The target is a plasmid pRiA4b Orf3-like domain-containing protein from Bacteroidales, possibly just one domain of it: MIDVRLSIVNSNPEIFRIISVDENINLQVFHEIIQASFEWSNVHSHFYRLSQTAVKNEEELTLGMAINTQNPIIYIYDLADFWTIEITLVNPKSEPYSKKPVCLTGQGKSPPEDAGGIINYSEVLELLSKHRLGNRQYPLIADWLGEDYNPNEFSCEQINQSFKNLVL

The starting binder is a nanobody: EVQLVESGGGLVQTGDSLRLSCAASGSNVNRKMMAWFRQAPGKQRELVARVRSSGSTYYADFAKVRFTISRDTAKQTVYLQMSSLRPEDTAVYYCAVLTPFKAYWGQGTQVTVSS

Folding the sequences together gives this model.
């Protein structure tokens, strides 16, 4: 098992997960774990970059072969929205965890995957803030996002429930 | 530009079921949230149900048990299956395609539930 950090690039406050995962899984399996870590539905294309080079065959490369301390793995989900996740090694030896992924800690609510990427999501949050202060110019933001939406809400229990639903 | 065409409304009896359909045309509709709203006589338009591009759904409290929203991405169509209809469900039902920044509306379809 290794501990890896999954961070949404350009998120502020930072949206991240630290998860324990089997380093012997291939990158196709790891893709499913990334999707579950952000409660996403895997309905768009994705790819990885290692040191500026796109990964050609995810099934032939393990997470342990791809991860190192000097160069993060870059994961891009949705070629229109470019949800970009930086993946770094936190602990090269994680004890004594099951072979299933486990959420150890994190920060920030999983963004809606149809928010249009991290830049648009930041604008969505500004619209929600203005709406809560009485700015009625964008009345549909509460219908779109949810009246009680809390962008700072986080629970490893929710992420671990998402991992339970994976078919690995 | 997104255009929306609702169908399936009509006059029904209390306890009946009815299925509303809304066909959307336009680019990138499948990446947007689709929703049903309703407006009863003398009331404000209210959300009935929504479905995100991911398939994630939300229902207003009055709709949670009796109504089901679904979408067909290949046809760019959203459905509202309504069951156990009551006179209080009488309204014009509007289909919408939503972003946080803009809404596209259909013309609406009348649903009338008689006792």
């Amino acid at each position: 098992m290794i501990d890896v950090r999954l961070s949404i690039v350009n998120s502020n406050p930072e949206i991240f997960r630290i998860i324990s995962v089997d380093e012997n899984i291939n990158l196709q399996v790891f893709h499913e774990i990334i999707q579950a870590s952000f409660e996403w539905s895997n309905v768009h294309s994705h790819f990885y970059r290692l040191s500026q080079t796109a990964v050609k065959n995810e099934e032939e490369l393990t997470l342990g072969m791809a991860i190192n301390t000097q160069n993060p793995i870059i994961y891009i989900y949705d070629l229109a929205d470019f949800w970009t996740i930086e993946i770094t090694l936190v602990n090269p030896k994680s004890e004594p965890y099951s072979k299933k992924p486990v959420c150890l800690t994190g920060q920030g609510k999983s963004p809606p995957e149809d928010a249009g990427g991290i830049i648009n999501y930041s604008e969505v949050l500004e619209l929600l803030s203005k709406h809560r202060l009485g700015n009625r110019q964008y009345p549909l933001i509460a219908d779109w996002l949810g009246e009680d939406y809390n962008p700072n809400e986080f629970s490893c229990e929710q992420i671990n429930q998402s991992f339970k639903n994976l078919v690995l | 530009e997104v255009q929306l065409v609702e169908s399936g409304g009509g006059l029904v009896q209390t306890g009946d079921s009815l299925r509303l359909s809304c066909a959307a045309s336009g680019s990138n509709v499948n990446r947007k949230m689709m929703a049903w709203f309703r407006q009863a006589p003398g009331k404000q338009r209210e959300l009935v149900a929504r479905v995100r591009s991911s398939g994630s759904t939300y229902y207003a409290d009055f709709a949670k048990v009796r109504f089901t929203i679904s979408r067909d991405t290949a046809k760019q169509t959203v459905y509202l299956q309504m069951s156990s209809l009551r006179p209080e469900d009488t309204a014009v039902y509007y289909c919408a395609v939503l972003t946080p920044f803009k809404a596209y509306w259909g013309q609406g379809t009348q649903v009338t539930v008689s006792s």

The site combines a largely hydrophobic helical surface of the target, including Val124, Leu127, Leu140 and Trp144, with loops bearing His44, Glu113 and Asp114. The nanobody's CDR1 meets the target's His44 and Trp144, CDR2 lies near the acidic loop, and CDR3 rests on the helices. Residues are numbered sequentially along each chain, without an antibody numbering scheme.

All structures here, and all verdicts on whether binding rises, falls or holds, come from computation rather than measurement. Each trial mutates the parent, meaning the best binder so far.

## Trial 1: Positions 33 and 99

What happens with M33L in CDR1 and T99R in CDR3? The variant is a far poorer predicted binder, with no reliable pose. In the parent, Met33 packs against the target's Trp144 and Thr99 grazes it. A branched leucine or a long, charged arginine may fit badly beside that ring.

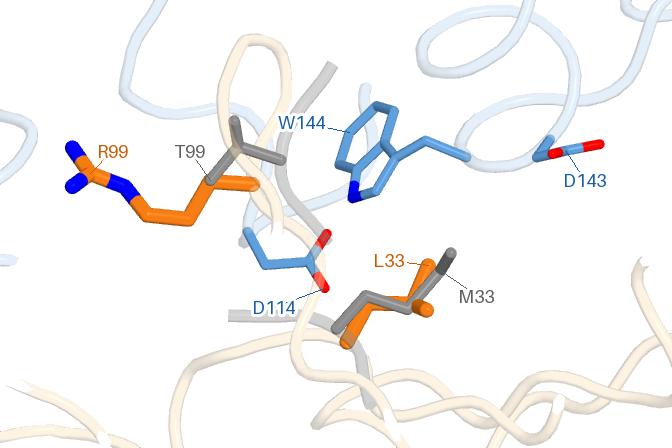
M33L and T99R near the target's Asp114, Asp143 and Trp144, with old side chains gray, new ones orange and target residues blue. Only one of the repeated predictions is pictured each time, with dashes for its possible hydrogen bonds; the text follows the consensus of the predictions, so the two can differ.

## Trial 2: Polar side chains in CDR3

How do L98H and F101R fare? They are disfavored by the calculation. The binder's His98 packs more fully than leucine against the target's Leu140 and Trp144, and Arg101 forms a salt bridge with the target's Glu123 while still touching Leu127. However, the binder's Arg52 leaves the target's Pro112. The new contacts may not repay the cost of placing polar groups on a hydrophobic surface.

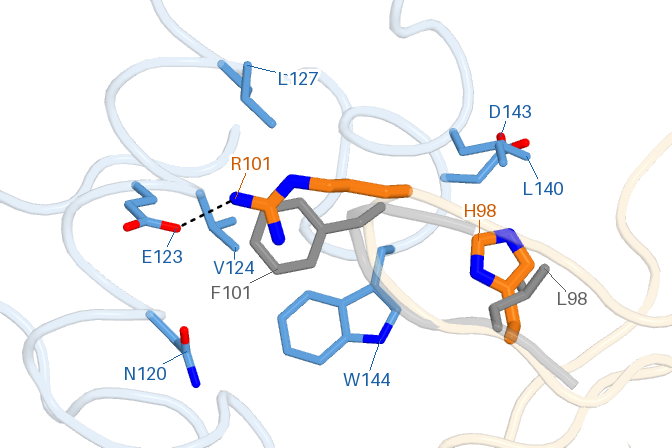
L98H and F101R with the target's Glu123, Leu127, Leu140 and Trp144.

## Trial 3: Moving charges

What about R50H and S54R in CDR2, with F101D? The set is predicted to be strongly deleterious, and its placement is uncertain. The parent's Arg50 hydrogen-bonds to the backbone of the target's Asp143, which histidine may not reach. Aspartate at binder position 101 would also put a negative charge where phenylalanine lay against the target's Glu123 and Leu127.

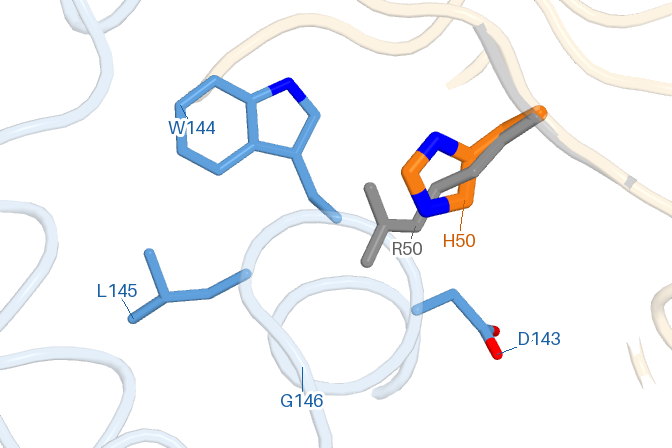
R50H, overlaid on the parent's pose, near the target's Asp143, Trp144 and Leu145.

## Trial 4: Positions 31 and 54

Does pairing R31W in CDR1 with S54R help? The calculation strongly disfavors it and settles on no pose. Tryptophan cannot make the salt bridges from the binder's Arg31 to the target's Asp78 and Asp81. Either new side chain may also be too bulky, including the arginine replacing a serine that rested on the target's Glu113.

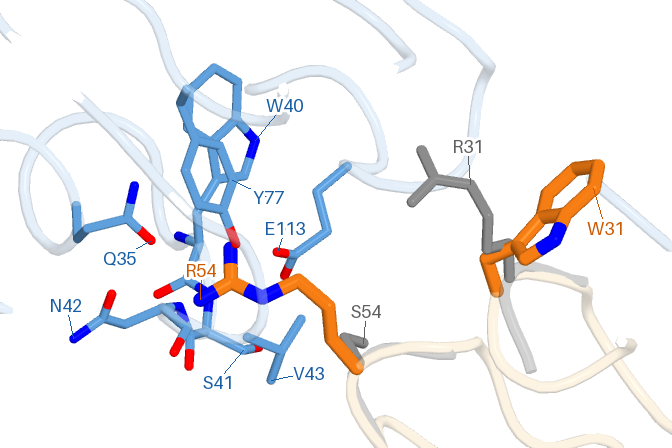
R31W and S54R, overlaid on the parent's pose, near the target's Ser41, Val43 and Glu113.

## Trial 5: Positions 32, 33 and 56

What follows from K32Y and M33R in CDR1, plus S56A in CDR2? The result is a much poorer predicted binder that cannot be placed confidently. The parent's Lys32 and Ser56 have no steady target contact, so suspicion falls on arginine crowding the target's Trp144, though its effect is not isolated.

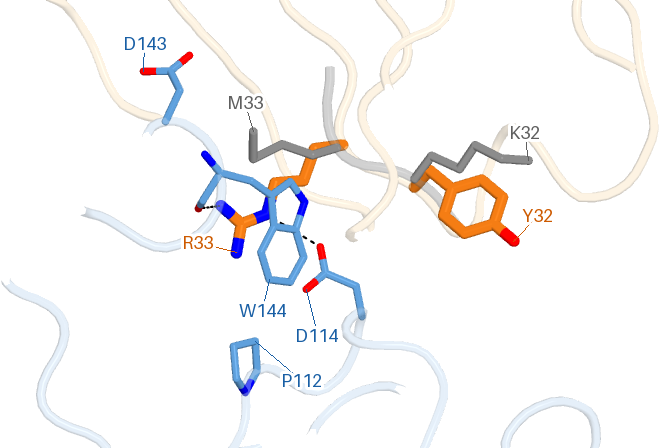
M33R and K32Y near the target's Asp114 and Trp144.

## Trial 6: Positions 50, 53 and 100

How does the binder take R50D, S53R and P100F? They are predicted to be highly deleterious, leaving no dependable pose. Aspartate cannot donate the side-chain hydrogen bond that the binder's Arg50 gives the target's backbone. The parent's Ser53 bonds through its backbone to the target's Asp114, and Pro100 sits against the target's Val124 and Trp144; larger replacements could disturb both.

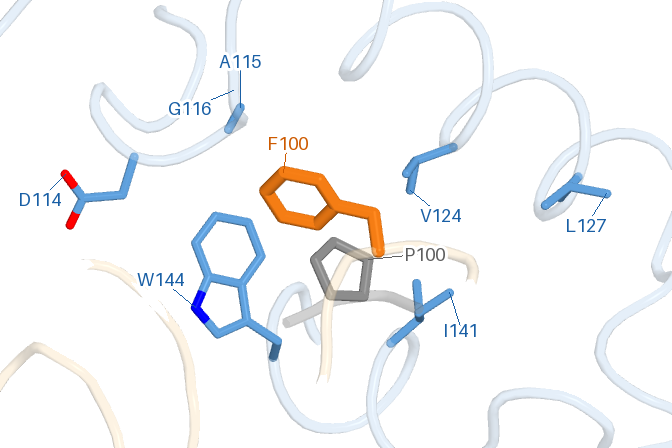
P100F near the target's Val124, Ile141 and Trp144.

## Trial 7: Positions 33 and 102

What do M33T and K102D in CDR3 bring? The variant is a far better predicted binder and becomes the parent. Like methionine, Thr33 packs on the target's Trp144, but it also hydrogen-bonds to that residue and to Asp114. The binder's Arg50 shifts from the backbone of the target's Asp143 to that of Trp144 and Leu145, and the binder's Tyr58 settles on the target's Gly146.

The binder's Asp102 only brushes the target's Leu140, where lysine had no steady contact. Threonine therefore offers the clearer explanation, but the two mutations are not tested apart.

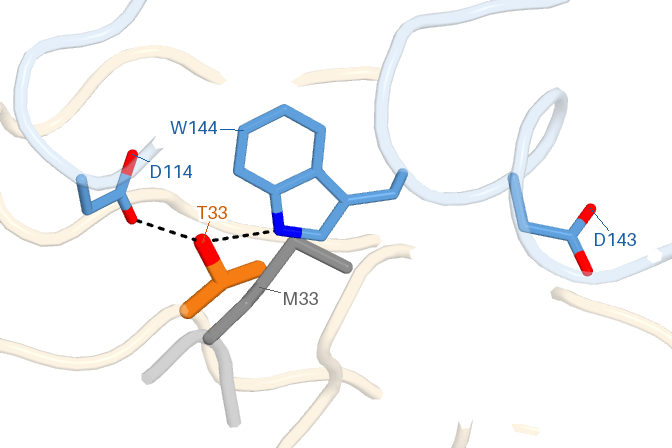
M33T with the target's Asp114, Asp143 and Trp144.

## Trial 8: Smaller side chains

What if all three CDRs are trimmed, with R31S, Y58N and L98S? The calculation disfavors this heavily. The binder's Ser31 still touches the target's His44 and adds Val43, but Asn58 loses tyrosine's hold on the target's Gly146 and Glu147 backbone. The binder's Ser98 trades packing on the target's Leu140, Asp143 and Trp144 for a backbone hydrogen bond to Trp144, probably too little compensation.

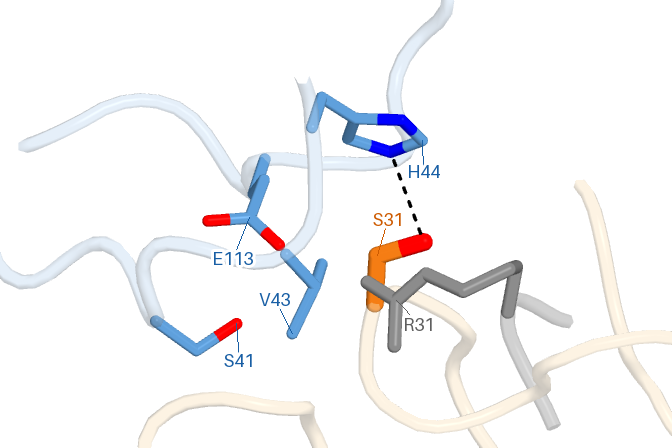
R31S with the target's Val43 and His44.

## Trial 9: Positions 32, 58 and 99

Can the parent accommodate K32Y, Y58K and T99P? The combination is predicted to be very deleterious, and no convincing pose emerges. The parent's Lys32 and Thr99 touch the target only lightly. Lysine at binder position 58 lacks the flat ring that covers the target's Gly146, and proline may distort CDR3.

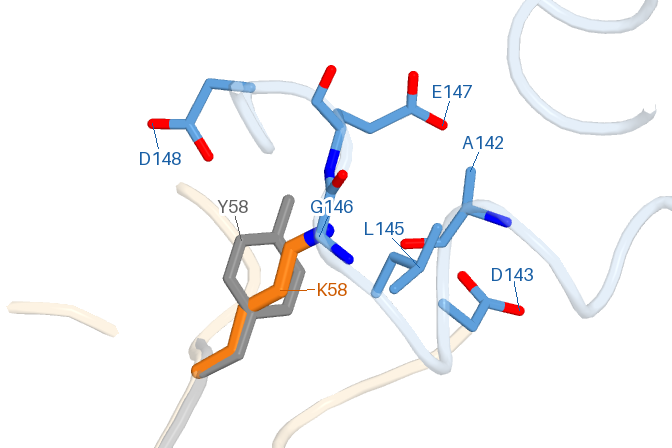
Y58K, overlaid on the parent's pose, near the target's Gly146 and Glu147.

## Trial 10: Positions 52 and 101

How does R52S in CDR2 fare alongside F101R? It gives a much poorer predicted binder. The binder's Ser52 loses arginine's contacts with the target's Pro112 and Trp144, and Tyr58 lets go of the target too. The binder's Arg101 again pairs with the target's Glu123 but gives up Val124 and Ile141. As in trial 2, this salt bridge does not rescue the variant.

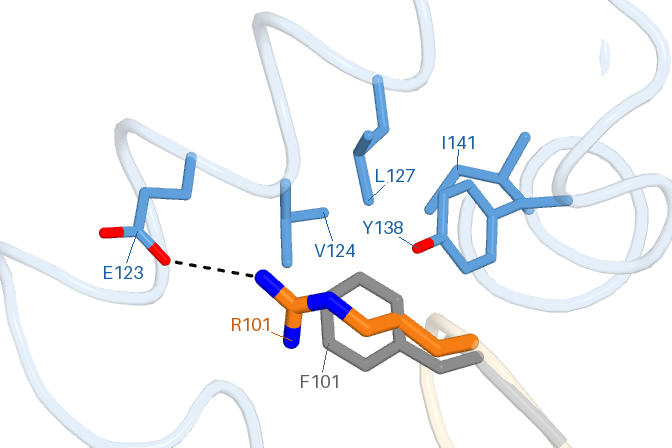
F101R with the target's Glu123, Val124, Leu127, Tyr138 and Ile141.

## Trial 11: Positions 32, 50 and 100

What comes of K32N, R50V and P100I? They are strongly disfavored by the calculation, with the pose unresolved. The parent's Lys32 merely grazes the target's Asp114, but valine removes Arg50's hydrogen bonds to the target's backbone. Isoleucine may also reshape the loop where the binder's Pro100 meets the target's Val124, Ile141 and Trp144.

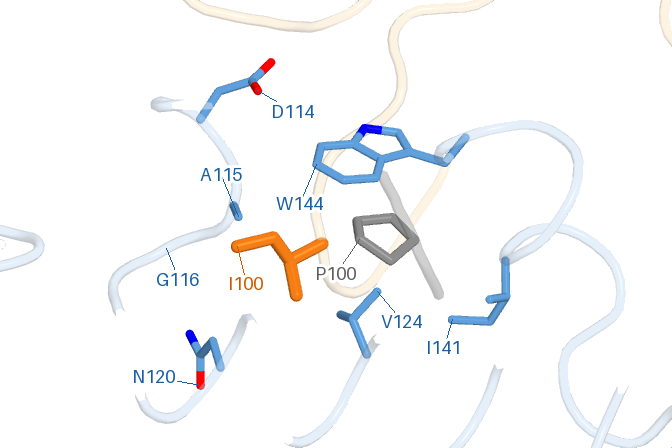
P100I, overlaid on the parent's pose, near the target's Val124, Ile141 and Trp144.

## Trial 12: Positions 33 and 99 again

What is the effect of T33S with T99G? The pair is predicted to be beneficial and is carried forward. The binder's Ser33 loses threonine's hydrogen bonds, yet Gly99 gains a backbone hydrogen bond to the target's Tyr138, and Phe101 reaches the target's Asn120 and Glu123. Glycine may let CDR3 settle more comfortably, although the binder's Arg52 and Leu98 lose some packing.

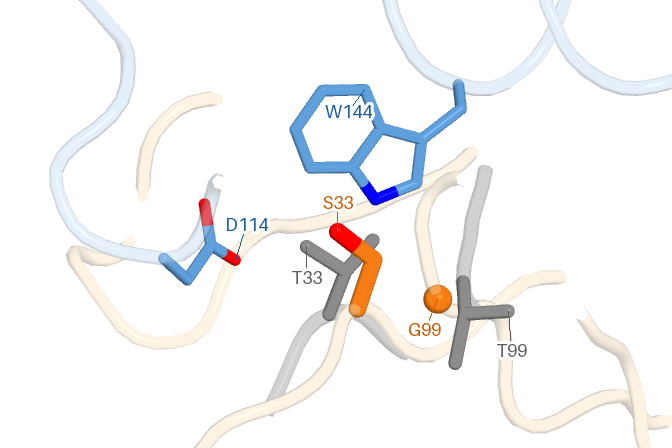
T33S and T99G with the target's Asp114 and Trp144.

## Trial 13: Positions 31, 33 and 98

Where do R31K, S33T and L98V lead? They yield a better predicted binder, which becomes the parent. The restored Thr33 again packs on the target's Trp144 and hydrogen-bonds to it and Asp114. The binder's Lys31 lies against the target's Val43 and His44 without arginine's salt bridges, so those appear dispensable. The binder's Val98, like the leucine before it, makes only light contact.

Elsewhere, the binder's Ser53 gains a hydrogen bond to the target's Ser41 and Pro100 a backbone bond to the target's Ile141, while Gly99 loses its bond. No single mutation can take the credit.

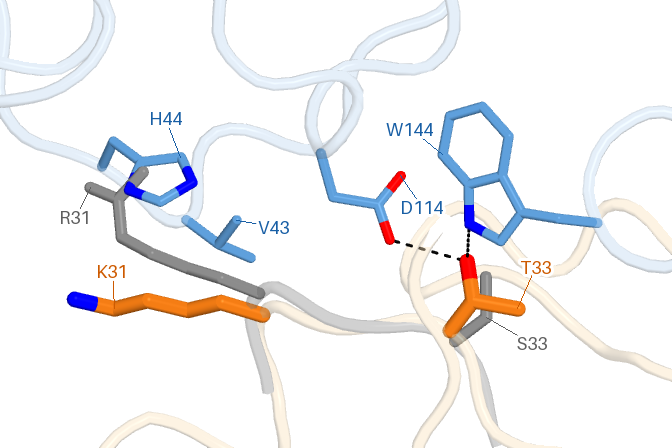
R31K and S33T, with the old binder overlaid on the new pose, near the target's Val43, His44, Asp114 and Trp144.

## Trial 14: Positions 50 and 103

Are R50V and A103I in CDR3 tolerated? The variant is a far poorer predicted binder, lacking a trustworthy pose. Valine again removes the binder's Arg50 hydrogen bonds to the backbone of the target's Trp144 and Leu145. Isoleucine could also crowd the target's Leu140, which alanine only skims.

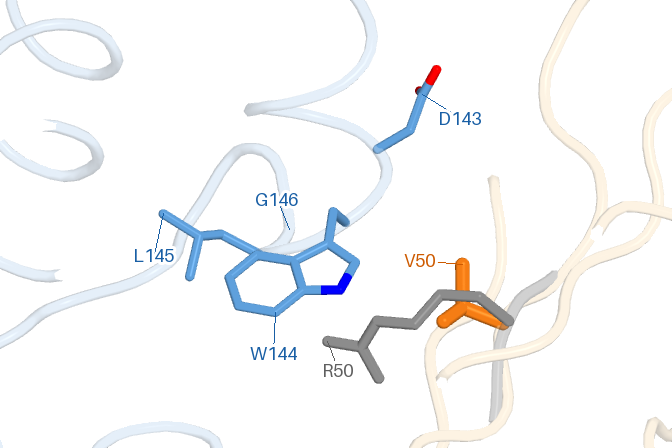
R50V, overlaid on the parent's pose, near the target's Trp144 and Leu145.

## Trial 15: Positions 52 and 58

What happens when R52S joins Y58F? The calculation disfavors them sharply and cannot place the binder with confidence. Serine is probably too short to replace the binder's Arg52 at the target's Pro112 and Trp144. Phenylalanine keeps a ring for the target's Gly146 but lacks the hydroxyl that likely bonds to the Glu147 backbone.

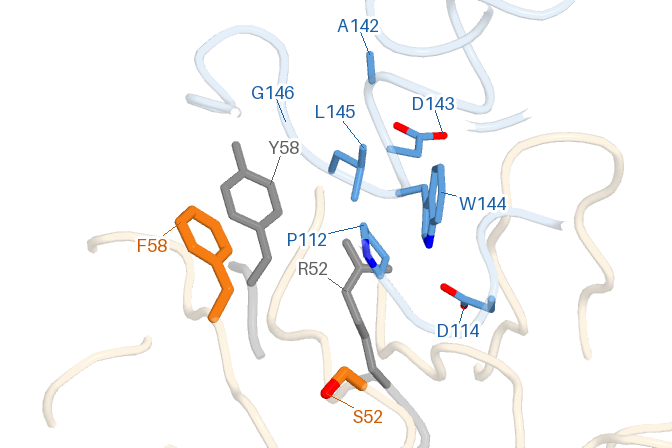
R52S and Y58F near the target's Pro112, Trp144 and Gly146.

## Trial 16: Neighbors in CDR2

How do R52T, S53D and S54V work together? They are predicted to be severely deleterious, with no clear pose. Threonine likewise lacks the reach of the binder's Arg52. Aspartate replaces the serine bonded to the target's Ser41 and brings negative charge toward the target's Glu39 and Glu113, which the parent's Ser54 brushes.

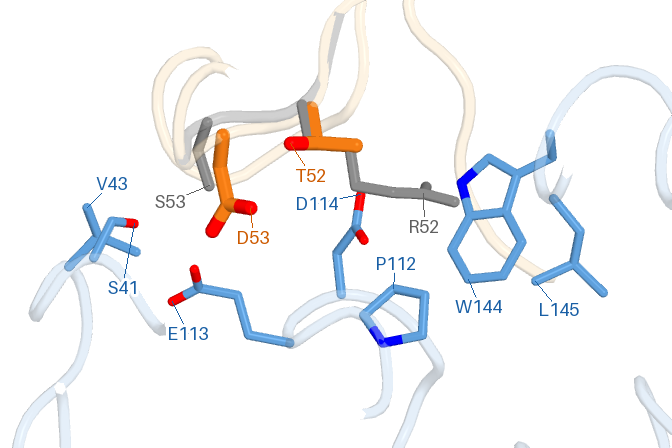
R52T and S53D, overlaid on the parent's pose, near the target's Ser41, Pro112, Glu113 and Trp144.

## Trial 17: Positions 53 and 99

What do S53R and G99L do? They make a poorer predicted binder. The binder's Arg53 packs on the target's Ser41 and Val43 but loses serine's hydrogen bond, while Leu99 hardly touches the target's Trp144. Some contacts appear elsewhere, but the binder's Pro100 loses its backbone bond to the target's Ile141, suggesting that added bulk shifts the fit.

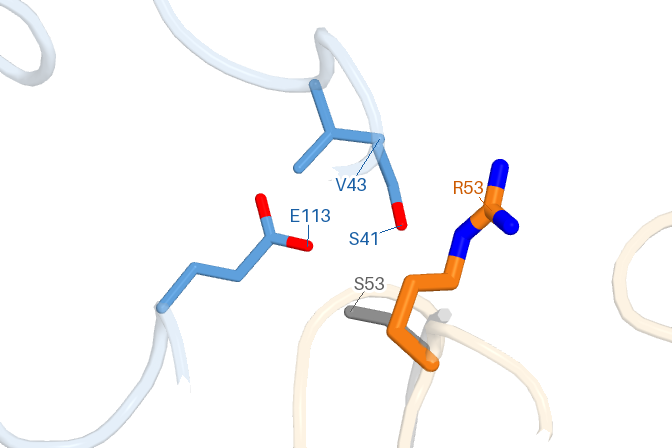
S53R with the target's Ser41, Val43 and Glu113.

## What the target wants

The best design comes from trial 13 and carries R31K, M33T, L98V, T99G and K102D. It is a far better predicted binder than the start, with a confidently modelled interface: EVQLVESGGGLVQTGDSLRLSCAASGSNVNKKTMAWFRQAPGKQRELVARVRSSGSTYYADFAKVRFTISRDTAKQTVYLQMSSLRPEDTAVYYCAVVGPFDAYWGQGTQVTVSS

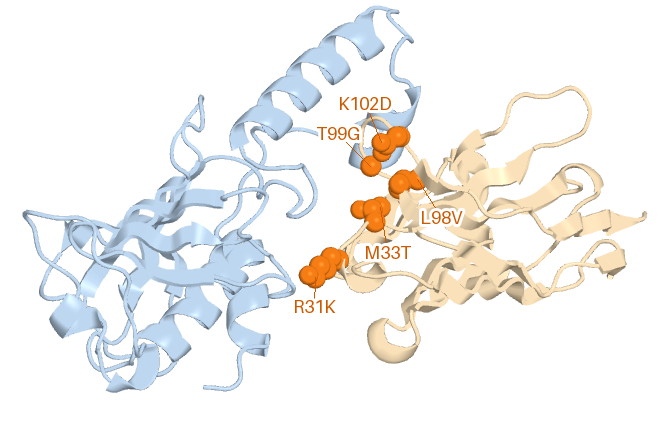
The final complex, with the target pale blue, the binder pale orange and side chains that differ from the start as orange spheres.

Because mutations always come in groups, preferences at single positions are inferences. The predictions favor surrounding the target's Trp144. Binder position 33 suits a small hydroxyl side chain, especially threonine, which also bonds to the target's Asp114. The binder's Arg50, Arg52 and Tyr58 supply the reach and hydrogen-bond donors to grip the target's backbone from Trp144 to Glu147.

In CDR3, the predictions favor glycine at 99, followed by Pro100 and Phe101 on the hydrophobic patch formed by the target's Val124, Leu127, Tyr138 and Ile141. The binder's framework residues Phe37 and Leu47 rest on the target's Asp143. At the edge, the binder's Lys31 covers the target's Val43 and His44, and Ser53 bonds to the target's Ser41.

The predictions argue against replacing the binder's Arg50, Arg52, Tyr58 or Pro100, adding bulk at 53, 54 or 99, and trading the ring at 101 for a charge, even one that forms a salt bridge.